A binder for this site on a type II toxin-antitoxin system RelE/ParE family toxin from Actinomycetes faces a mixed chemical problem. Helices and a strand present nonpolar side chains, charges and backbone groups side by side, and any polar group that is covered needs a partner to replace the water it loses.

Target sequence: MVWKIEYSPRVVKAFKKDLDHEIVRRMVAKLEEAAALDDPTEMAKPMQGGLKGLWSYRIAGGYRVIADVQPDRLVILAVDAGPRRSVYER

Starting nanobody: QWQLVESGGGLVQAGGSLRLSCTASGFLLYLLHVGWYRQTAGNEREWVAWITRSGSTNYADSVKGRFTISRDNAKNTVYLQMNSLKPEDTAVYYCAAGFNSDPPPGGVDYWGQGTPVTVSS

Predicted structure:
Amino acid sequence: MVWKIEYSPRVVKAFKKDLDHEIVRRMVAKLEEAAALDDPTEMAKPMQGGLKGLWSYRIAGGYRVIADVQPDRLVILAVDAGPRRSVYER
Amino acid sequence: QWQLVESGGGLVQAGGSLRLSCTASGFLLYLLHVGWYRQTAGNEREWVAWITRSGSTNYADSVKGRFTISRDNAKNTVYLQMNSLKPEDTAVYYCAAGFNSDPPPGGVDYWGQGTPVTVSS
């Protein structure tokens, strides 16, 4: 399977304005690692409550990327990214 | 600060060749899909070529077979090899980079300052 990674406008804004480039590098690398799997969710934890159906990827340093993993399109869509607290407070 | 810097532009005779370089400072270009746009006076920027993170390439019809985009991630650089140049290729060439791979035109998240290319007859 060949998974494609896409980034929502919110995540692109965070990458450009809010996050250190080293953190951005780790987030991109994590999603690339997940995209190389037949099932990208193997590296993630499911979200609960109002974010049910989304997946959380852990990034070193207390960061997360929240993704909509779409098997019908073979797309991992990053919908949010940031420090753990800011992502879960939404 | 994130910057894209183009080099390699200049004056060349029709039928000649130039190689443009785009180097990033302050970040790793392999995180991004990268491409080239060009602009003539009084016109909008025109997409020329695009290379994805994985190395897939796409070209505008007007340059197919003459231009080749490539990347060297170890040098943090993307190249545009321009062969068989025509006077209508005269433009300012801009390096562009983005996180998403939708060509053309994809979302551009970063622009370079441009390098002028003049092709004389």

All structures and binding outcomes here are computed, not measured. Numbering runs sequentially along each chain rather than by an antibody scheme.

In the starting model, the binder's CDR3 loop sets F99 against target Y7, V12, F15 and V24, while N100 hydrogen-bonds to the Y7 backbone. L31 in CDR1 rests on target R25 and V28, and R53 in CDR2 forms a salt bridge with target E32. Each candidate is made from, and compared with, the best design so far, called the parent.

## R53L + D109Y

The predicted outcome of R53L + D109Y is a large loss of binding. In the parent, R53 pairs with target E32, and D109 in CDR3 meets target K16 through packing and a backbone hydrogen bond. Leucine cannot form a salt bridge, and tyrosine removes a negative charge near the lysine. Either could matter, but the candidate has no reliable pose to inspect.

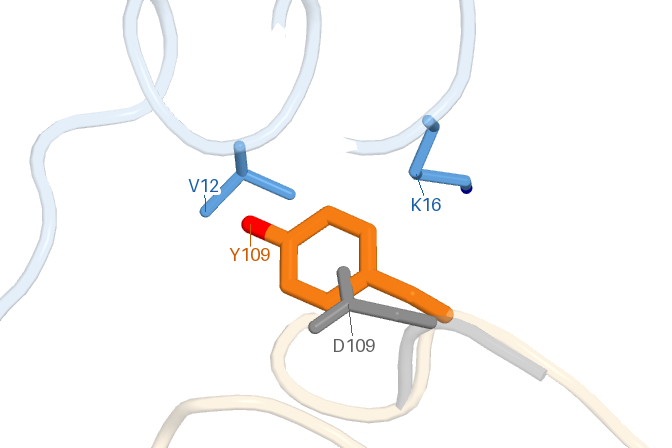
D109Y is overlaid on the parent's pose near target V12 and K16, with the old side chain gray, the new one orange and target residues blue. The close-ups each come from a single predicted structure, whose polar contacts are dashed; the discussion ignores those that don't recur across predictions.

## G26K + S101R

The G26K + S101R candidate has weaker predicted binding than the parent. Position 26 in CDR1 still only grazes target H21. In CDR3, R101 lies against target K4, which serine scarcely reaches, and F99 loses target V12. Bringing two positive side chains together may be the cost, although neither edit is isolated.

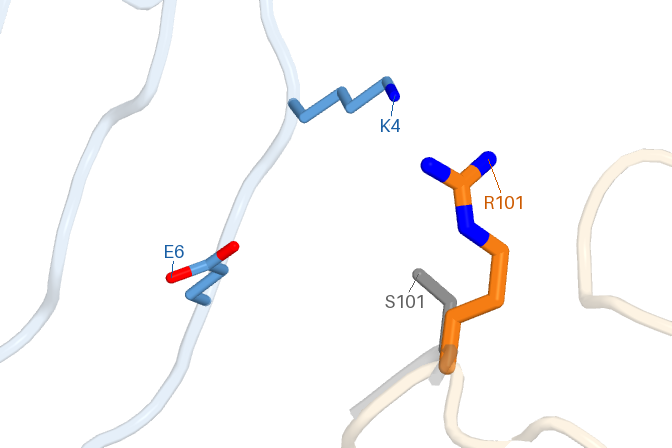
S101R is shown with target K4 and E6.

## F99L + S101T

With F99L + S101T, modelled binding comes out far weaker. No dependable placement emerges for this pair of CDR3 edits. Leucine may fill the nonpolar patch around target Y7 and F15 less well than the phenyl ring does, while threonine adds a branch near target K4.

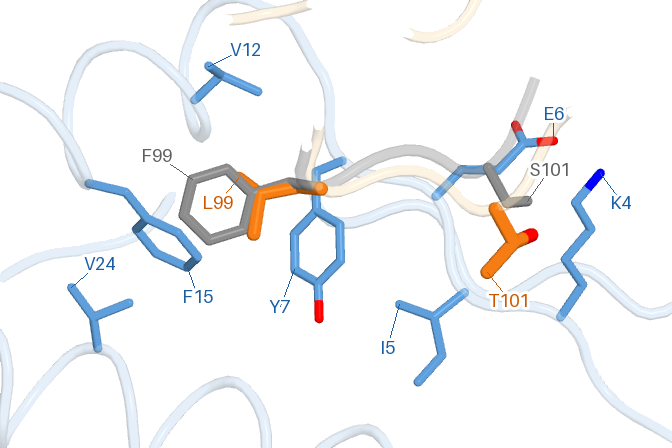
F99L + S101T appears with target residues including K4, Y7, V12, F15 and V24.

## N100M

If N100M is introduced, the prediction is a large impairment. The parent's asparagine lies against target Y7 and hydrogen-bonds to its backbone, whereas the candidate cannot be placed with confidence. Methionine lacks the amide, which suggests that this strand needs a polar partner.

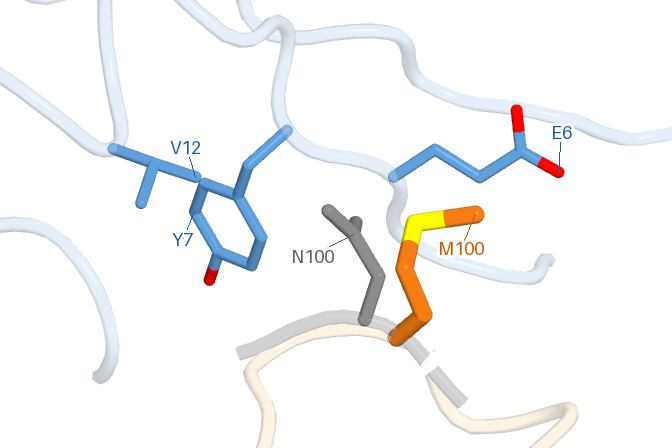
N100M is shown beside target E6, Y7 and V12.

## S54E + P103R + V108I

For S54E + P103R + V108I, the computed outcome is a loss of binding. Position 54 in CDR2 and positions 103 and 108 in CDR3 make no persistent contact with the target before or after, so the contacts leave this result unexplained.

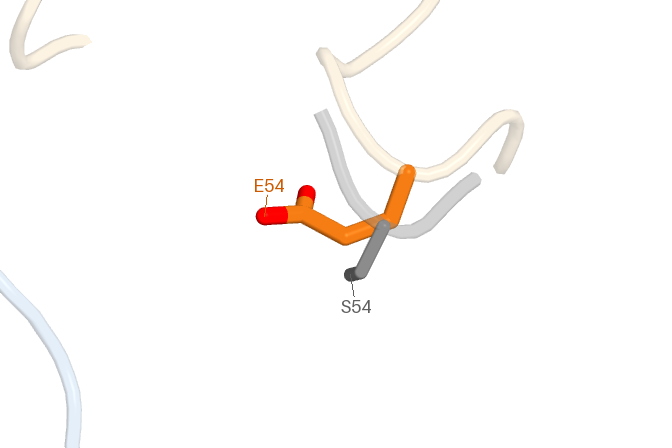
S54E is shown with no target residue near enough to draw.

## R53L + N100M + D102Q

The candidate carrying R53L + N100M + D102Q is predicted to bind far more weakly than the parent. Its pose is uncertain. The edits remove the charges that pair R53 with target E32 and CDR3's D102 with target K4, along with the amide facing target Y7. Since N100M alone gives a large loss, little can be learned about its companions.

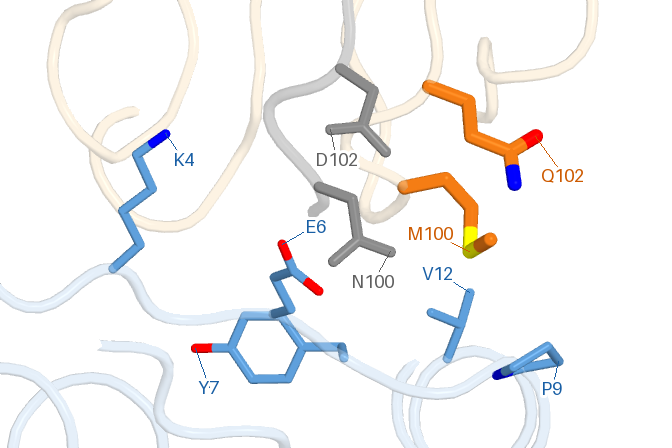
N100M + D102Q appears with target K4, E6, Y7, P9 and V12.

## L31W + F99Y

With L31W + F99Y, computed binding falls far below the parent's, and no trustworthy complex is obtained. Tryptophan may be too bulky where leucine meets target R25 and V28, and tyrosine brings a hydroxyl to the largely nonpolar surroundings of binder F99. The two effects cannot be separated.

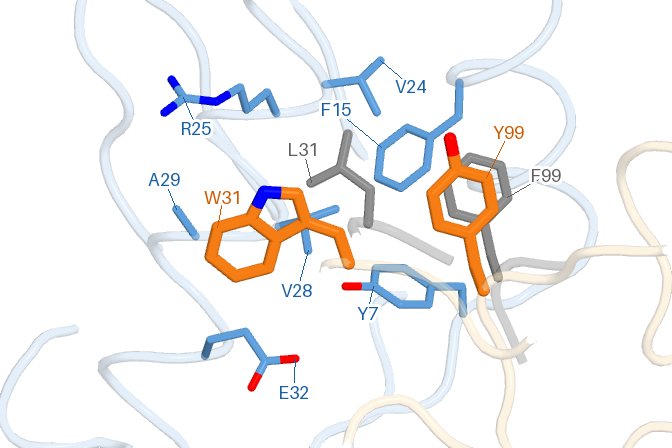
L31W + F99Y is shown with target residues including Y7, F15, V24, R25 and V28.

## L28A + L31I

If L28A + L31I is introduced, predicted binding is essentially unchanged, and the parent is retained. In CDR1, I31 covers target R25 and V28 as leucine does. A28 brushes target H21 and R25, where L28 only brushes R25, so shortening it probably sacrifices little.

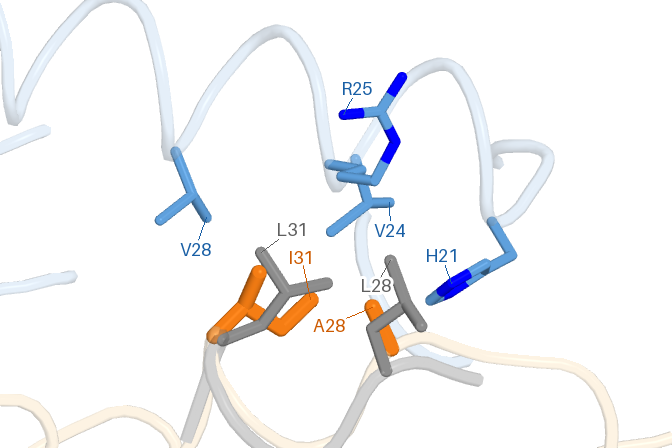
L28A + L31I appears beside target H21, V24, R25 and V28.

## F99P

The expected outcome of F99P is a large loss of binding. Proline removes the aromatic ring that meets target Y7, V12, F15 and V24, and it also constrains the CDR3 backbone. Without a credible pose, lost packing cannot be distinguished from an altered loop.

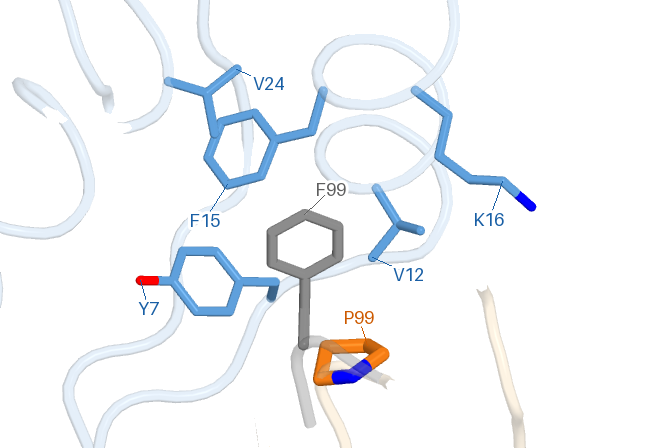
F99P is overlaid on the parent's pose among target Y7, V12, F15, K16 and V24.

## G26T + D102W

The G26T + D102W candidate is on par with the parent in predicted binding and is not carried forward. Position 26 stays in marginal contact with target H21. W102 makes no lasting contact, giving up the salt bridge to target K4 but also the proximity of like charges at target E6. These changes may offset each other, and binder R53 also gains packing against target E32.

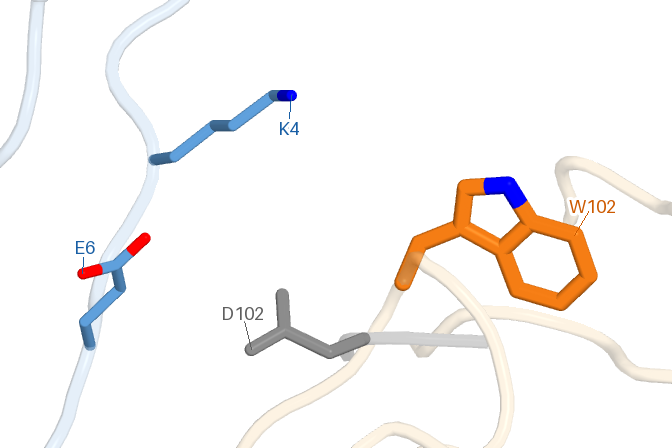
D102W is shown with target K4 and E6.

## L28P + S54R

With L28P + S54R, modelled binding comes out stronger, and this candidate becomes the parent. Where serine has no stable contact, R54 forms a salt bridge with target E32 and a hydrogen bond to the backbone of target W3. Arginine's length and branched, charged tip plausibly let it link the helix and the loop.

P28 now sits against target R25, so the credit may be shared. Elsewhere, binder R53 gains packing on target E32, and F99 exchanges target V12 for V28.

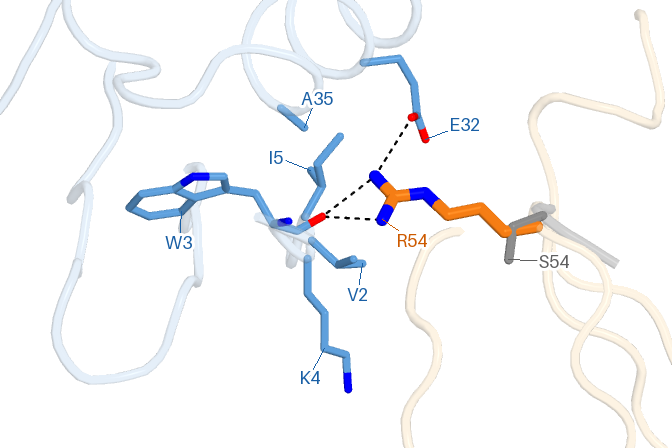
S54R appears with target V2, W3, K4, I5, E32 and A35.

## N100V + S101Q

If N100V + S101Q is introduced, binding is predicted to suffer greatly. The model finds no secure placement. Valine, like methionine, has no side-chain group to hydrogen-bond with the target Y7 backbone, which fits the earlier loss, although the longer glutamine near target K4 may contribute.

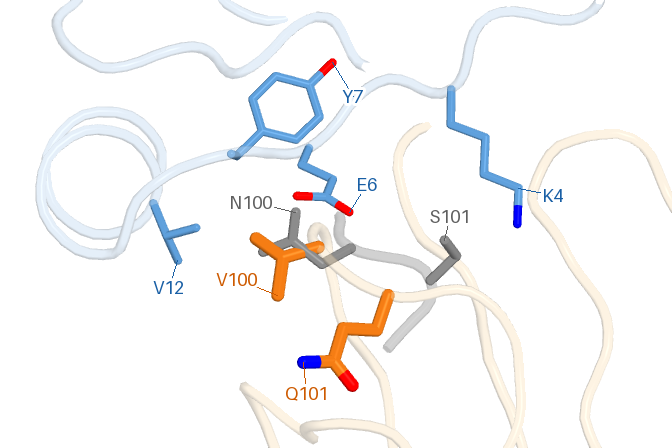
N100V + S101Q is shown with target K4, E6, Y7 and V12.

## R53W

The computed outcome of R53W is a loss of binding. Tryptophan lies against target V28 and E32 and hydrogen-bonds to E32, but arginine's salt bridge is gone. Binder F99 also loses target V24 and V28, while P28 gains target H21 and Y30 gains target R25. The new contacts apparently do not repay the lost charge pairing and the disturbance around F99.

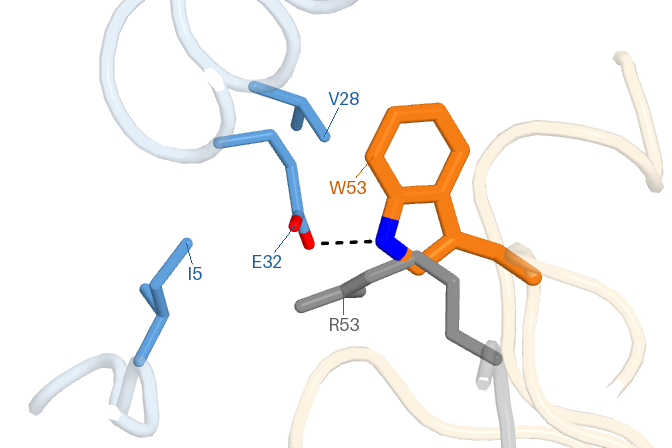
R53W appears beside target I5, V28 and E32.

## L31I

The candidate with L31I alone has stronger predicted binding and becomes the parent. Isoleucine keeps leucine's contacts with target R25 and V28. Around it, binder R53 gains target V28, and F99 shifts from target V28 back to V12. Branching closer to the backbone may help these neighbours settle. The earlier neutral result includes L28A and lacks S54R, so the benefit may depend on context.

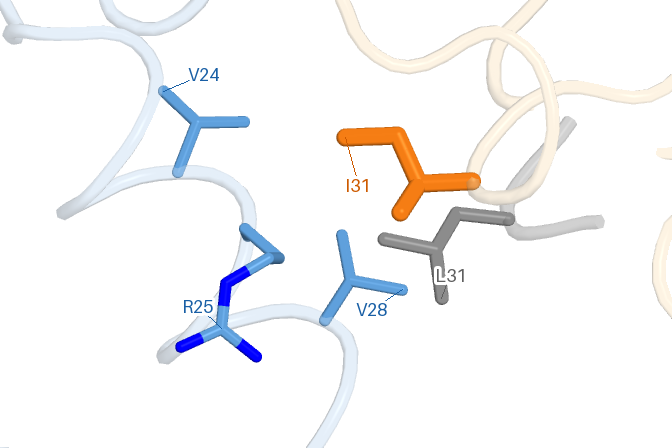
L31I is shown with target V24, R25 and V28.

## G26Q + R54Y

With G26Q + R54Y, computed binding comes out weaker. In this parent, the G26 backbone hydrogen-bonds to target H21, a contact that Q26 lacks. Y54 reaches target K4 and the I5 backbone but abandons arginine's bonds to target W3 and E32. Binder I31 also loses target R25, and R53 loses target V28. Either edit could be loosening the hold on the helix.

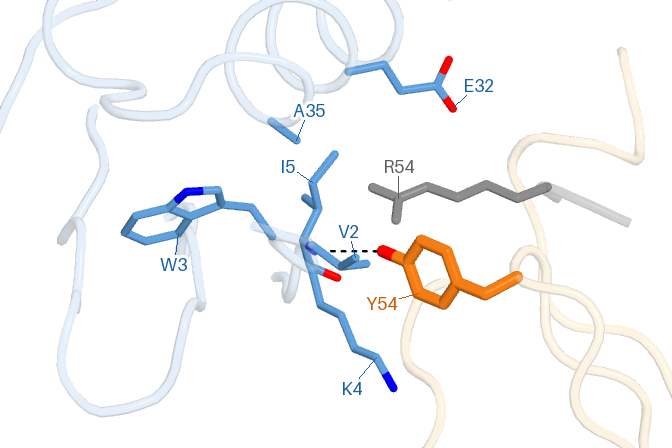
R54Y appears with target V2, W3, K4, I5, E32 and A35.

## R53Y + N100M

If R53Y + N100M is introduced, the predicted impairment is large. No convincing pose remains. Tyrosine cannot reproduce the charge pairing with target E32, and methionine again removes the amide at target Y7. N100M could account for the result by itself, leaving the cost of R53Y unknown.

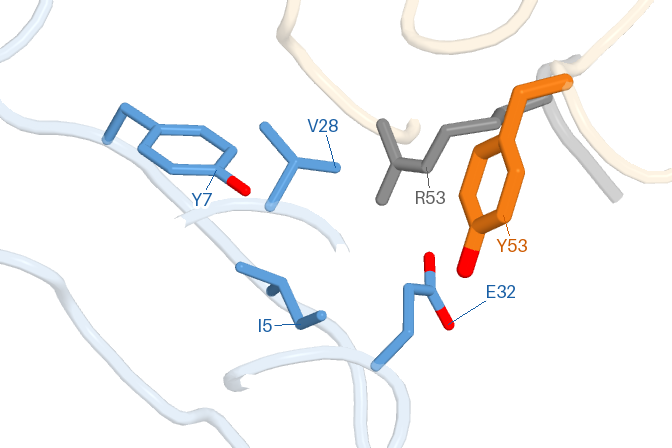
R53Y is overlaid on the parent's pose near target I5, Y7, V28 and E32.

## N58D + S101N + Y110F

The predicted outcome of N58D + S101N + Y110F is improved binding, and all three edits are kept. Positions 58 in CDR2 and 101 in CDR3 have no sustained target contact in parent or candidate. F110 in CDR3 rests on target K16 just as tyrosine does. The contacts therefore do not explain the gain, and no single edit can be credited.

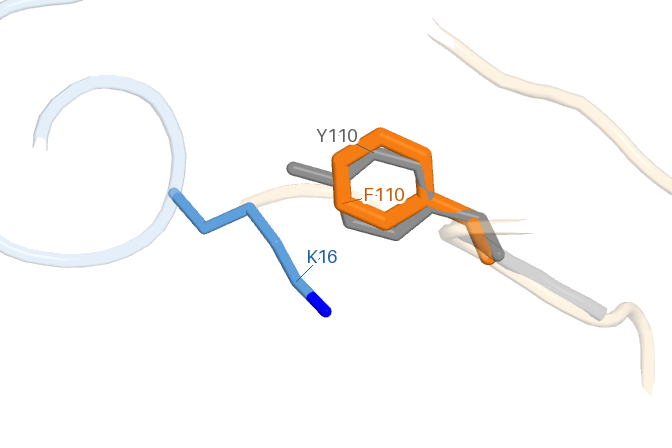
Y110F is shown beside target K16.

## The resulting design

The best design carries L28P + L31I + S54R + N58D + S101N + Y110F. Its interface is confidently modelled, and its predicted binding is far better than that of the starting nanobody.

Final sequence: QWQLVESGGGLVQAGGSLRLSCTASGFPLYILHVGWYRQTAGNEREWVAWITRRGSTDYADSVKGRFTISRDNAKNTVYLQMNSLKPEDTAVYYCAAGFNNDPPPGGVDFWGQGTPVTVSS

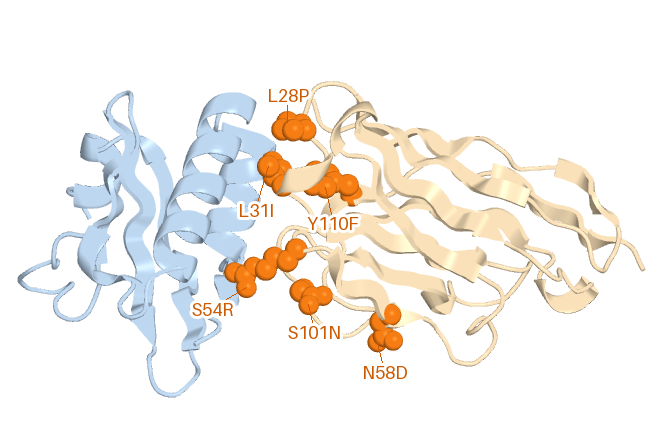
The whole final complex shows the target in pale blue and the binder in pale orange, with side chains that differ from the start as orange spheres.

The predictions favor a binder whose CDR3 pairs a nonpolar ring with a polar neighbour: phenylalanine at 99 for target Y7, V12, F15 and V24, and asparagine at 100 for the Y7 backbone. Every candidate that alters either fares far worse, although only F99P and N100M are tested alone.

In CDR2, they favor arginine at both 53 and 54, converging on target E32, with R54 also reaching the target W3 backbone. In CDR1, they favor compact nonpolar side chains, with proline at 28 against target R25 and isoleucine at 31 against R25 and V28. At the rim, the binder's framework W2, G26 backbone and F27 meet target H21, while W2, D109 and F110 meet target K16.

The changes to avoid, on these predictions, are losing the ring at 99, placing a nonpolar side chain at 100, and trading positive charge near target E32 for aromatic bulk. Combined edits also cast suspicion, less firmly, on tryptophan at 31, tyrosine at 99 and arginine at 101 beside target K4.